Editing a minibinder against a CinA C-terminal domain-containing protein

The target was a CinA C-terminal domain-containing protein from a Flavobacteriales bacterium, and the binder was a 69-residue minibinder. All structures and binding effects here were computed, not measured, and may be mistaken.

Target sequence: MHLLHNLLLKHSSTLAVAESFTSGLLSSKISSVSGSSSYFKGGLVVYQNSIKSDVLSVPMSIIMEKTEVSYEVAKEMAVNTLNKFNSDYSISTTGYAGPNGGNKNCPIGTFFIAVACRRESVSKKFFFKGNRSEITNYAVEQAILFLFNYIKNKK

Starting design: QLRLSDIEVEYSYDLSTGEGDIHARNKKLPNGIEESYRYFDVTVDEFMEILKKYMEELLKRILEEKQNQ

A model of the two together, with the target as the first chain:
């Protein structure tokens, strides 16, 4: 988190988050660094599908067609969070941490992370075999790394 | 729609909104590459240049992966 913290400060950039299965752990990790209030606008935990629609305006038709664990829903979550918070960057997480859930195409341990800025959005698929806690912690680490590399490589 | 080894690439551009989309996935490996990009407020010329650069970088990543196997 320290590298992302310094990068956001260097660029005077703001960040907002939307979390599903990571349940606030990503927001907690981001805010754990002293001085994070200068870039961290806040976040949302949109745990149920209805909340993704009602609060983040993710179309229910996309959720029904693609499921909530998809690059499309992750992208919609990130884009709509960016616009809702008027941040320079946003990041979203959605996935199956288990022990229940998952399906043949997206087994337990599958998650998507999306990043958005005003000009673009990027969504990527990840997989990690582990228990619920291990999958969730891995996803938080990968989300921070993904955003850091995304910002670093844009310049 | 372009195909490169086991990687499937789809792209589209919406003339009415100025939005471009690129989606790449490994069609053989469930845990392989899957990534999606959306570009807002771009001209068709800008999107085609983005697509060209993306395909060049994707090919480079695939060749680097082969060398490391």
């Amino acid at each position: 988190m320290h590298l992302l913290h310094n990068l956001l400060l260097k660029h005077s950039s703001t960040l907002a988050v939307a979390e599903s299965f990571t349940s606030g752990l990503l927001s907690s990790k981001i805010s754990s660094v002293s001085g994070s209030s200068s870039y961290f606008k806040g976040g949302l935990v949109v745990y149920q599908n209805s909340i993704k629609s009602d609060v983040l305006s993710v179309p229910m038709s996309i959720i029904m067609e693609k499921t909530e664990v998809s690059y499309e829903v992750a992208k919609e979550m990130a884009v709509n969070t960016l616009n809702k918070f008027n941040s320079d960057y946003s990041i979203s997480t959605t996935g199956y941490a288990g022990p229940n859930g998952g399906n043949k195409n997206c087994p337990i341990g599958t998650f998507f992370i999306a990043v958005a800025c005003r000009r673009e959005s990027v969504s990527k698929k990840f997989f990690f075999k582990g228990n619920r806690s291990e999958i969730t912690n891995y996803a938080v680490e990968q989300a921070i790394l993904f955003l850091f590399n995304y910002i670093k490589n844009k310049k | 729609q372009l195909r490169l080894s086991d990687i499937e690439v789809e792209y589209s551009y919406d003339l009415s909104t100025g939005e471009g989309d690129i989606h790449a996935r490994n069609k053989k490996l469930p845990n392989g590459i899957e990534e999606s990009y959306r570009y807002f407020d771009v001209t068709v010329d800008e999107f085609m240049e983005i697509l060209k650069k993306y395909m060049e970088e994707l090919l480079k990543r695939i060749l680097e992966e082969k060398q490391n196997q």

The binder's third strand lay alongside a target strand, with Glu34, Ser36, Arg38 and Phe40 making backbone hydrogen bonds to target Lys125, Ser123, Ser121 and Arg119, respectively. Binder Asp21, Glu34 and Glu35 formed salt bridges with target Lys75, Lys125 and Lys124. Binder His23 rested against target Tyr71, and Phe40 against Val79, while Arg38 paired with target Glu76 but sat near the similarly charged Lys75. Throughout, residues numbered above 69 belong to the target and the rest to the binder. Each candidate was built from and compared with the incumbent, the best design so far.

1. For glutamate 34 to leucine, glutamate 35 to asparagine, tyrosine 39 to leucine and phenylalanine 40 to leucine, the predicted binding outlook was strongly negative. The candidate could not be placed reliably on the target. It had given up the acids facing target Lys124 and Lys125 and the rings near Val79 and Glu120, and any of these losses might have mattered. The starting design remained the incumbent.

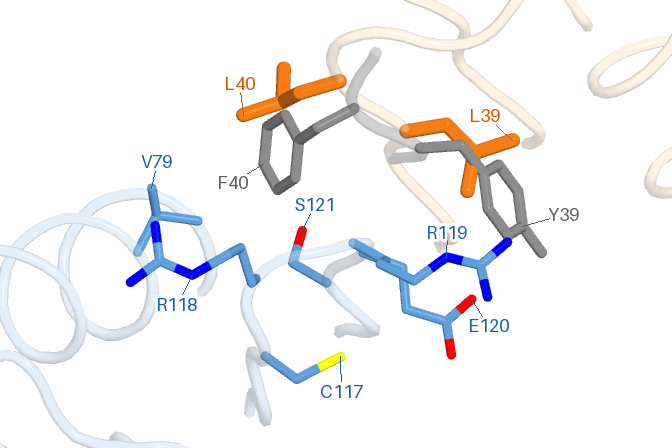
Phenylalanine 40 and tyrosine 39 to leucine near target Val79, Arg119 and Glu120, with old side chains gray, new ones orange and target residues blue. In every panel, a dashed line is a polar contact in that particular model; the text follows the consensus of the predictions, so the two can differ.

2. Once asparagine 31 to methionine and glutamate 34 to threonine were introduced, the binder was predicted to hold the target far more loosely. No dependable bound arrangement emerged. Threonine is short and uncharged, so it probably could not reproduce glutamate's contacts with target Phe112 and Lys125, although the methionine may also have contributed. Neither edit was kept.

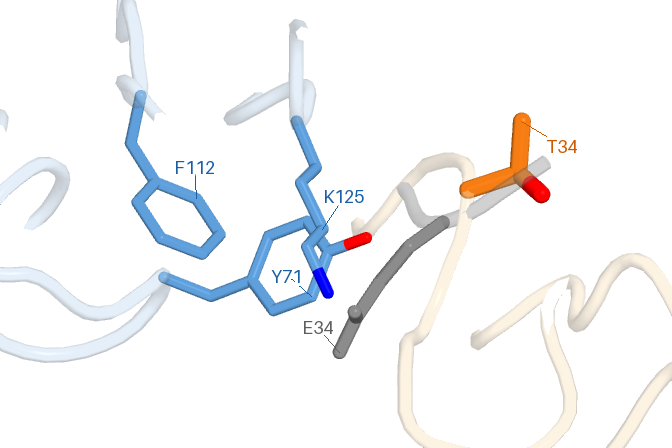
Glutamate 34 to threonine, with target Tyr71, Phe112 and Lys125.

3. In the computational screen, tyrosine 39 to phenylalanine with aspartate 41 to asparagine was predicted to strengthen binding. Phe39 leaned on target Glu120 as tyrosine had, and position 41 had no lasting target contact before or after, so the contacts did not explain the gain. Removing a negative charge near Glu120 may have helped. This candidate became the incumbent.

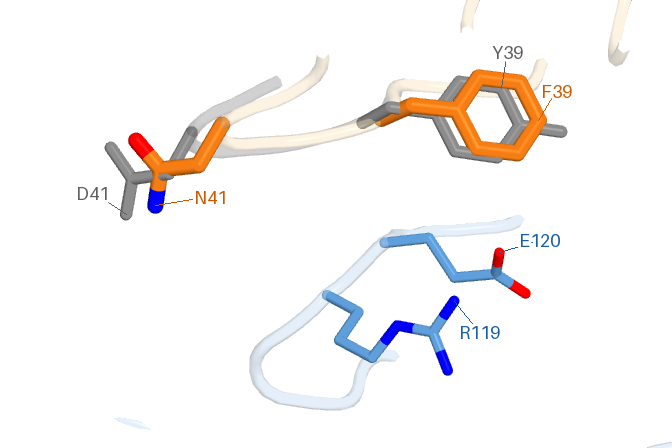
Tyrosine 39 to phenylalanine and aspartate 41 to asparagine, with target Arg119 and Glu120.

4. Given proline 30 to phenylalanine and phenylalanine 40 to aspartate, predicted binding dropped. Position 30 lost its backbone hydrogen bond to target Lys125. Asp40 touched target Lys75 instead of Arg119 and Glu120, and its backbone paired with Ser121 instead of Arg119, suggesting that the strand had slipped. The incumbent stayed.

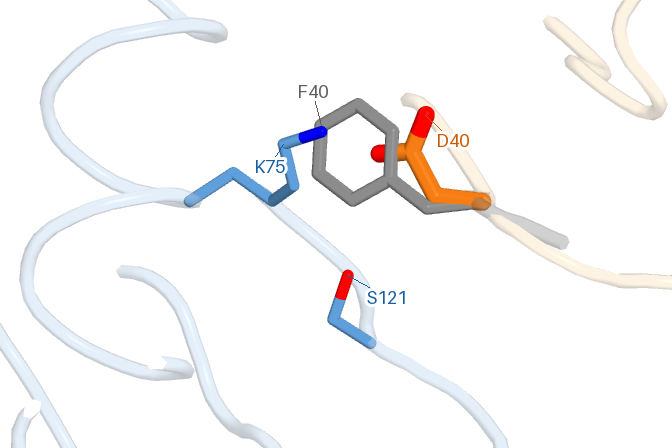
Phenylalanine 40 to aspartate, with target Lys75 and Ser121.

5. Glutamate 34 to arginine with arginine 38 to lysine was a predicted loser by a wide margin. The model found no convincing placement. A positive residue replaced the acid paired with target Lys125, plausibly turning attraction into repulsion, while lysine preserved the positive charge that had sat near target Lys75. Both edits were discarded.

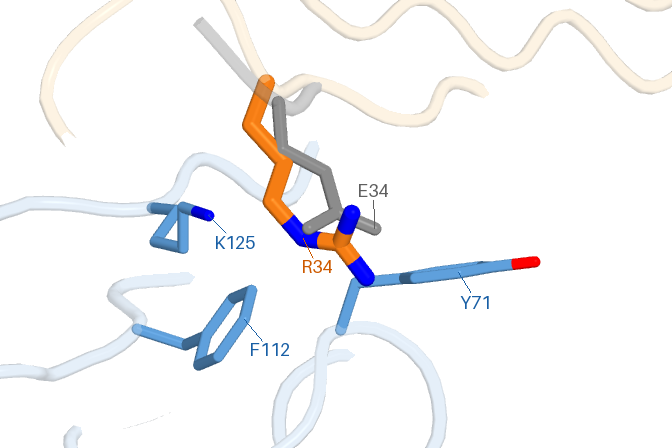
Glutamate 34 to arginine, with target Tyr71, Phe112 and Lys125.

6. For proline 30 to alanine and glutamate 35 to lysine, the computed outlook was much worse. How this candidate would sit was uncertain. The charge reversal probably opposed target Lys124, formerly a salt-bridge partner, and losing proline may have loosened the loop beside target Lys125. The incumbent was unchanged.

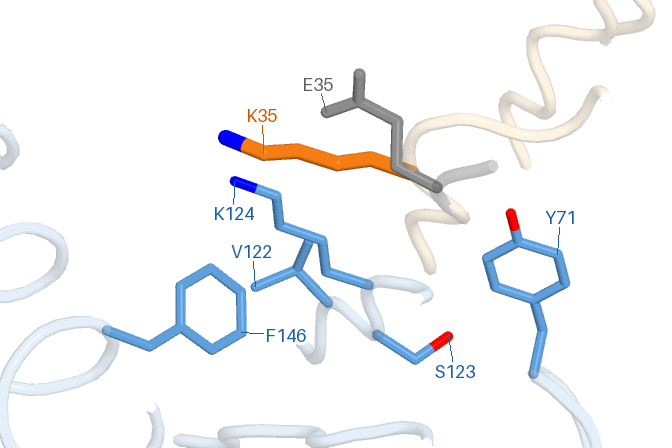
Glutamate 35 to lysine, with target Val122, Ser123 and Lys124.

7. With asparagine 31 to glutamate and glutamate 34 to glycine in place, the binder was expected to bind about as before. Gly34 lost the salt bridge to target Lys125 but kept the backbone pairing and added a backbone hydrogen bond to Tyr71. Glu31 stayed against target Phe127 and gained a backbone hydrogen bond to Lys125 as Pro30 lost its own, while Phe40 regained Val79. The salt bridge thus seemed dispensable, at least when other contacts compensated. The edits were not carried forward.

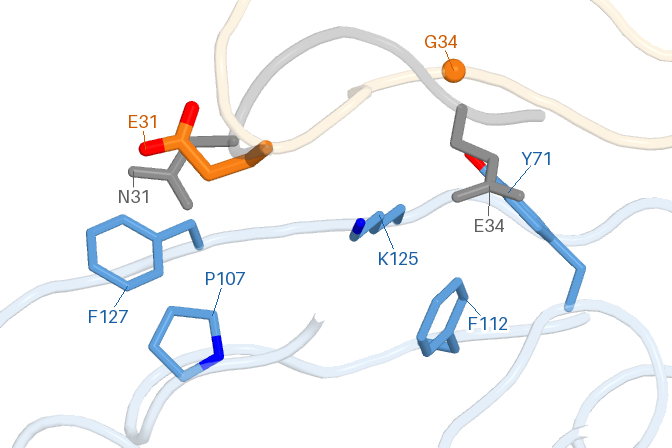
Glutamate 34 to glycine and asparagine 31 to glutamate, with target Tyr71, Lys125 and Phe127.

8. The screen predicted that serine 36 to asparagine with phenylalanine 40 to tryptophan would strengthen binding. Asn36 kept serine's contacts with target Tyr71 and Ser123. Trp40 retained Arg119 and Glu120 and also reached Val79 and Ser121, although Glu35 lost its salt bridge to Lys124. Broader packing by the larger ring was a plausible cause, but the edits were not tested separately. This became the incumbent.

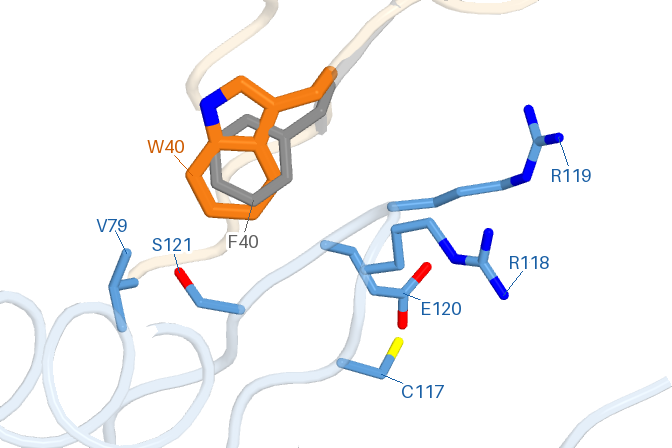
Phenylalanine 40 to tryptophan, with target Val79, Arg119, Glu120 and Ser121.

9. Given glutamate 34 to isoleucine and glutamate 35 to tyrosine, modelled binding fell sharply. No trustworthy complex was obtained. The glutamates had lain against target Phe112, Lys125 and Lys124. Even without salt bridges in the incumbent, flexible acids probably suited those lysines better than bulky, uncharged groups did. Neither edit was retained.

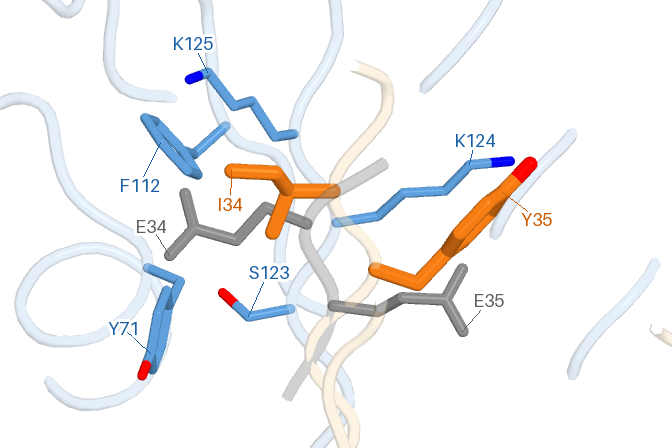
Glutamate 34 to isoleucine and glutamate 35 to tyrosine, with target Phe112, Lys124 and Lys125.

10. Asparagine 31 to leucine, asparagine 36 to serine, tyrosine 37 to phenylalanine and arginine 38 to serine together counted as roughly neutral for predicted binding. Leu31 reached target Pro107 as well as Phe127, and positions 36 and 37 kept their partners. Ser38 replaced the like-charge encounter with target Lys75 by a hydrogen bond. These apparently useful contacts brought no net gain, and the incumbent stayed.

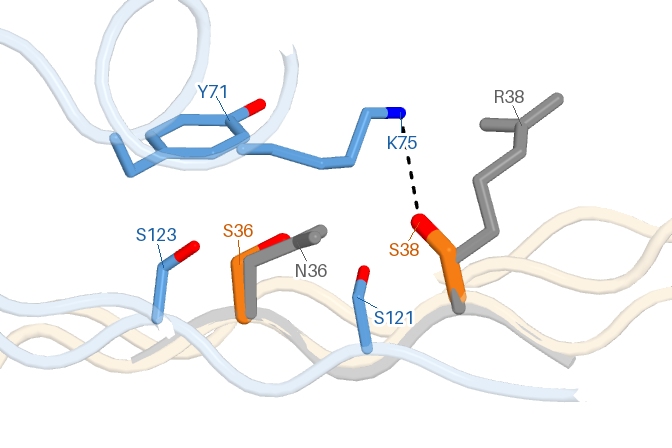
Asparagine 36 and arginine 38 to serine, with target Tyr71, Lys75, Ser121 and Ser123.

11. For glutamate 35 to aspartate and asparagine 36 to tyrosine, the predicted outlook was strongly negative. Asp35 gained a salt bridge to target Lys124, as did Glu46 to Arg119, and Tyr36 still met Tyr71 and Ser123. Glu34, however, lost touch with target Phe112. The contacts hardly explained so large a fall, though tyrosine may have crowded the interface. The candidate was dropped.

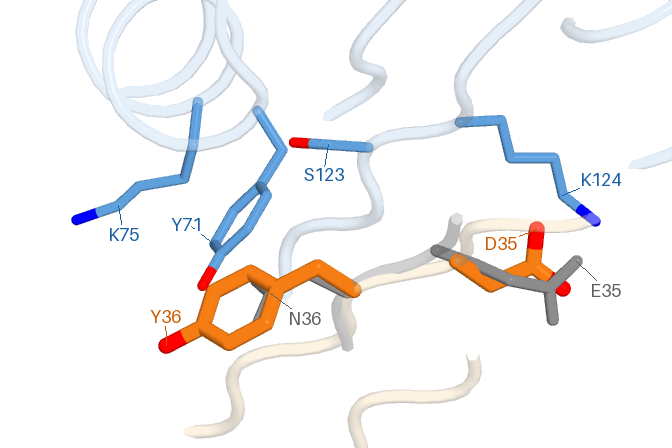
Asparagine 36 to tyrosine and glutamate 35 to aspartate, with target Tyr71, Ser123 and Lys124.

12. Once histidine 23 to leucine, asparagine 31 to isoleucine, arginine 38 to serine and valine 42 to tyrosine were introduced, the binder was predicted to bind more tightly. Leu23 and Ile31 put nonpolar groups into the existing contacts with target Tyr71 and Phe127. Ser38 hydrogen-bonded to target Lys75, which regained its salt bridge with Asp21. Where valine had made no stable contact, Tyr42 lay against target Arg119 and Glu120 and hydrogen-bonded to the latter. Pro30 also reached target Asn105, and Glu34 reached Tyr71. No single edit could take the credit, and all four entered the new incumbent.

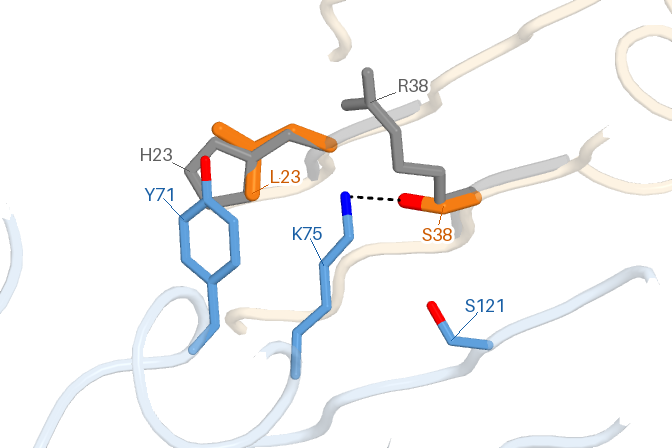
Arginine 38 to serine and histidine 23 to leucine, with target Tyr71, Lys75 and Ser121.

13. Tyrosine 37 to phenylalanine with serine 38 to leucine was computed to weaken binding greatly. The binder's position could not be established. Leucine's side chain could not supply serine's hydrogen bond to target Lys75, and it was the likelier cause, since Phe37 had kept its contact with target Val122 in the neutral candidate 10. The incumbent held.

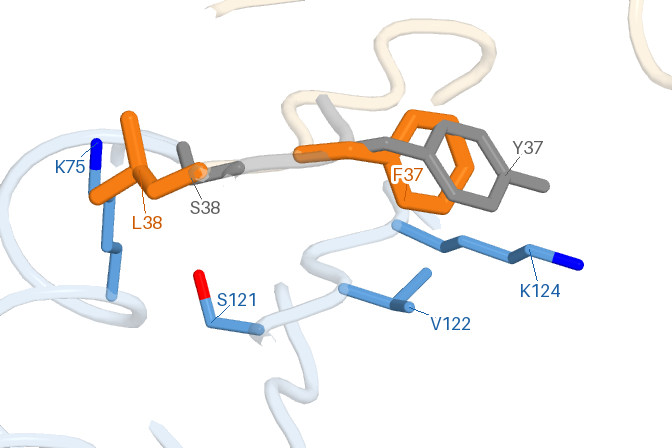
Serine 38 to leucine and tyrosine 37 to phenylalanine, with target Lys75, Ser121 and Val122.

14. Given proline 30 to lysine, isoleucine 33 to glutamate, asparagine 36 to serine and tryptophan 40 to lysine, predicted binding dropped steeply. Of tryptophan's broad footprint on the target, Lys40 retained only Arg119. Lys30 lost target Asn105, position 33 still had no regular partner, Asp21 lost its salt bridge, and Glu34 left Tyr71 and Phe112. A hydrogen bond from Ser36 to target Lys75 and new salt bridges to Lys124 and Arg119 apparently could not offset the lost packing. None of the edits was kept.

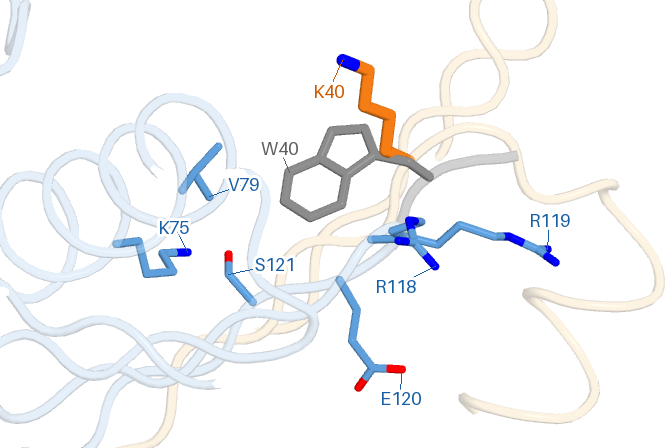
Tryptophan 40 to lysine, with target Lys75, Val79, Arg119 and Glu120.

15. Glycine 32 to glutamate with phenylalanine 39 to tyrosine was a loser for predicted binding. Glu32 formed a salt bridge with target Lys125, which glycine had only grazed, and Glu35 regained its bridge to Lys124. Tyr39 remained against Glu120. However, Pro30 and Ile31 lost their target contacts, suggesting that replacing glycine had reshaped the loop. The incumbent stayed.

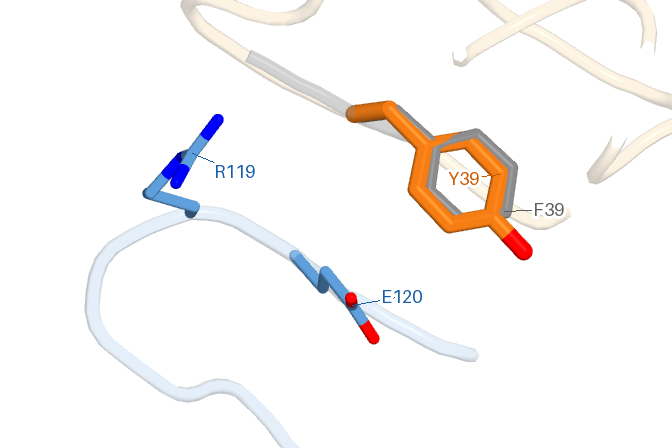
Phenylalanine 39 to tyrosine, with target Arg119 and Glu120.

16. For asparagine 36 to isoleucine and glutamate 46 to arginine, the computed outlook was far poorer. Ile36 kept target Tyr71 and Ser123, while position 46 lost its faint contact with Arg119. Tyr37 gained contact with target Glu120, but Asp21, Pro30 and Glu34 parted from Lys75, Asn105 and Phe112, respectively. The branched isoleucine, or repulsion between the arginines, may have shifted the binder. Both edits were discarded.

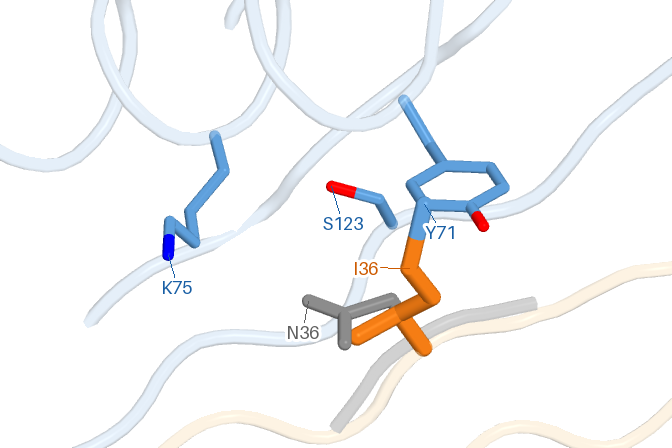
Asparagine 36 to isoleucine, with target Tyr71, Lys75 and Ser123.

The best design overall was candidate 12, which also carried the edits of candidates 3 and 8. It was predicted to bind far better than the start, with a confidently modelled interface.

Final design: QLRLSDIEVEYSYDLSTGEGDILARNKKLPIGIEENYSFWNYTVDEFMEILKKYMEELLKRILEEKQNQ

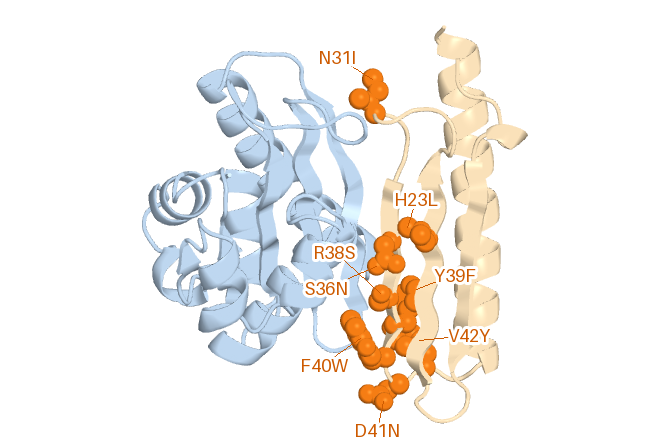
The final complex, with the target pale blue, the binder pale orange and side chains that differ from the start as orange spheres.

Because edits always came in groups, preferences at single positions remained inferences. The predictions favored a binder strand paired with target residues 119 to 125 through positions 34, 36, 38 and 40. They favored a large aromatic, tryptophan, at 40 against target Val79 and Arg119, flanked by Phe39 and Tyr42 at Glu120. Small polar side chains suited 36 and 38, near target Tyr71 and Lys75, with Asp21 balancing that lysine's charge. Nonpolar groups at 23 and 31 suited target Tyr71 and Phe127, and glutamates at 34 and 35 suited Lys125 and Lys124, although glycine at 34 was tolerated alongside Glu31. The predictions disfavored candidates with positive charges at 34 or 35, bulky uncharged groups at 34, 35, 36 or 38, a nonaromatic residue at 40, or replacements for Pro30 or Gly32. They did not favor extra salt bridges gained at the expense of packing.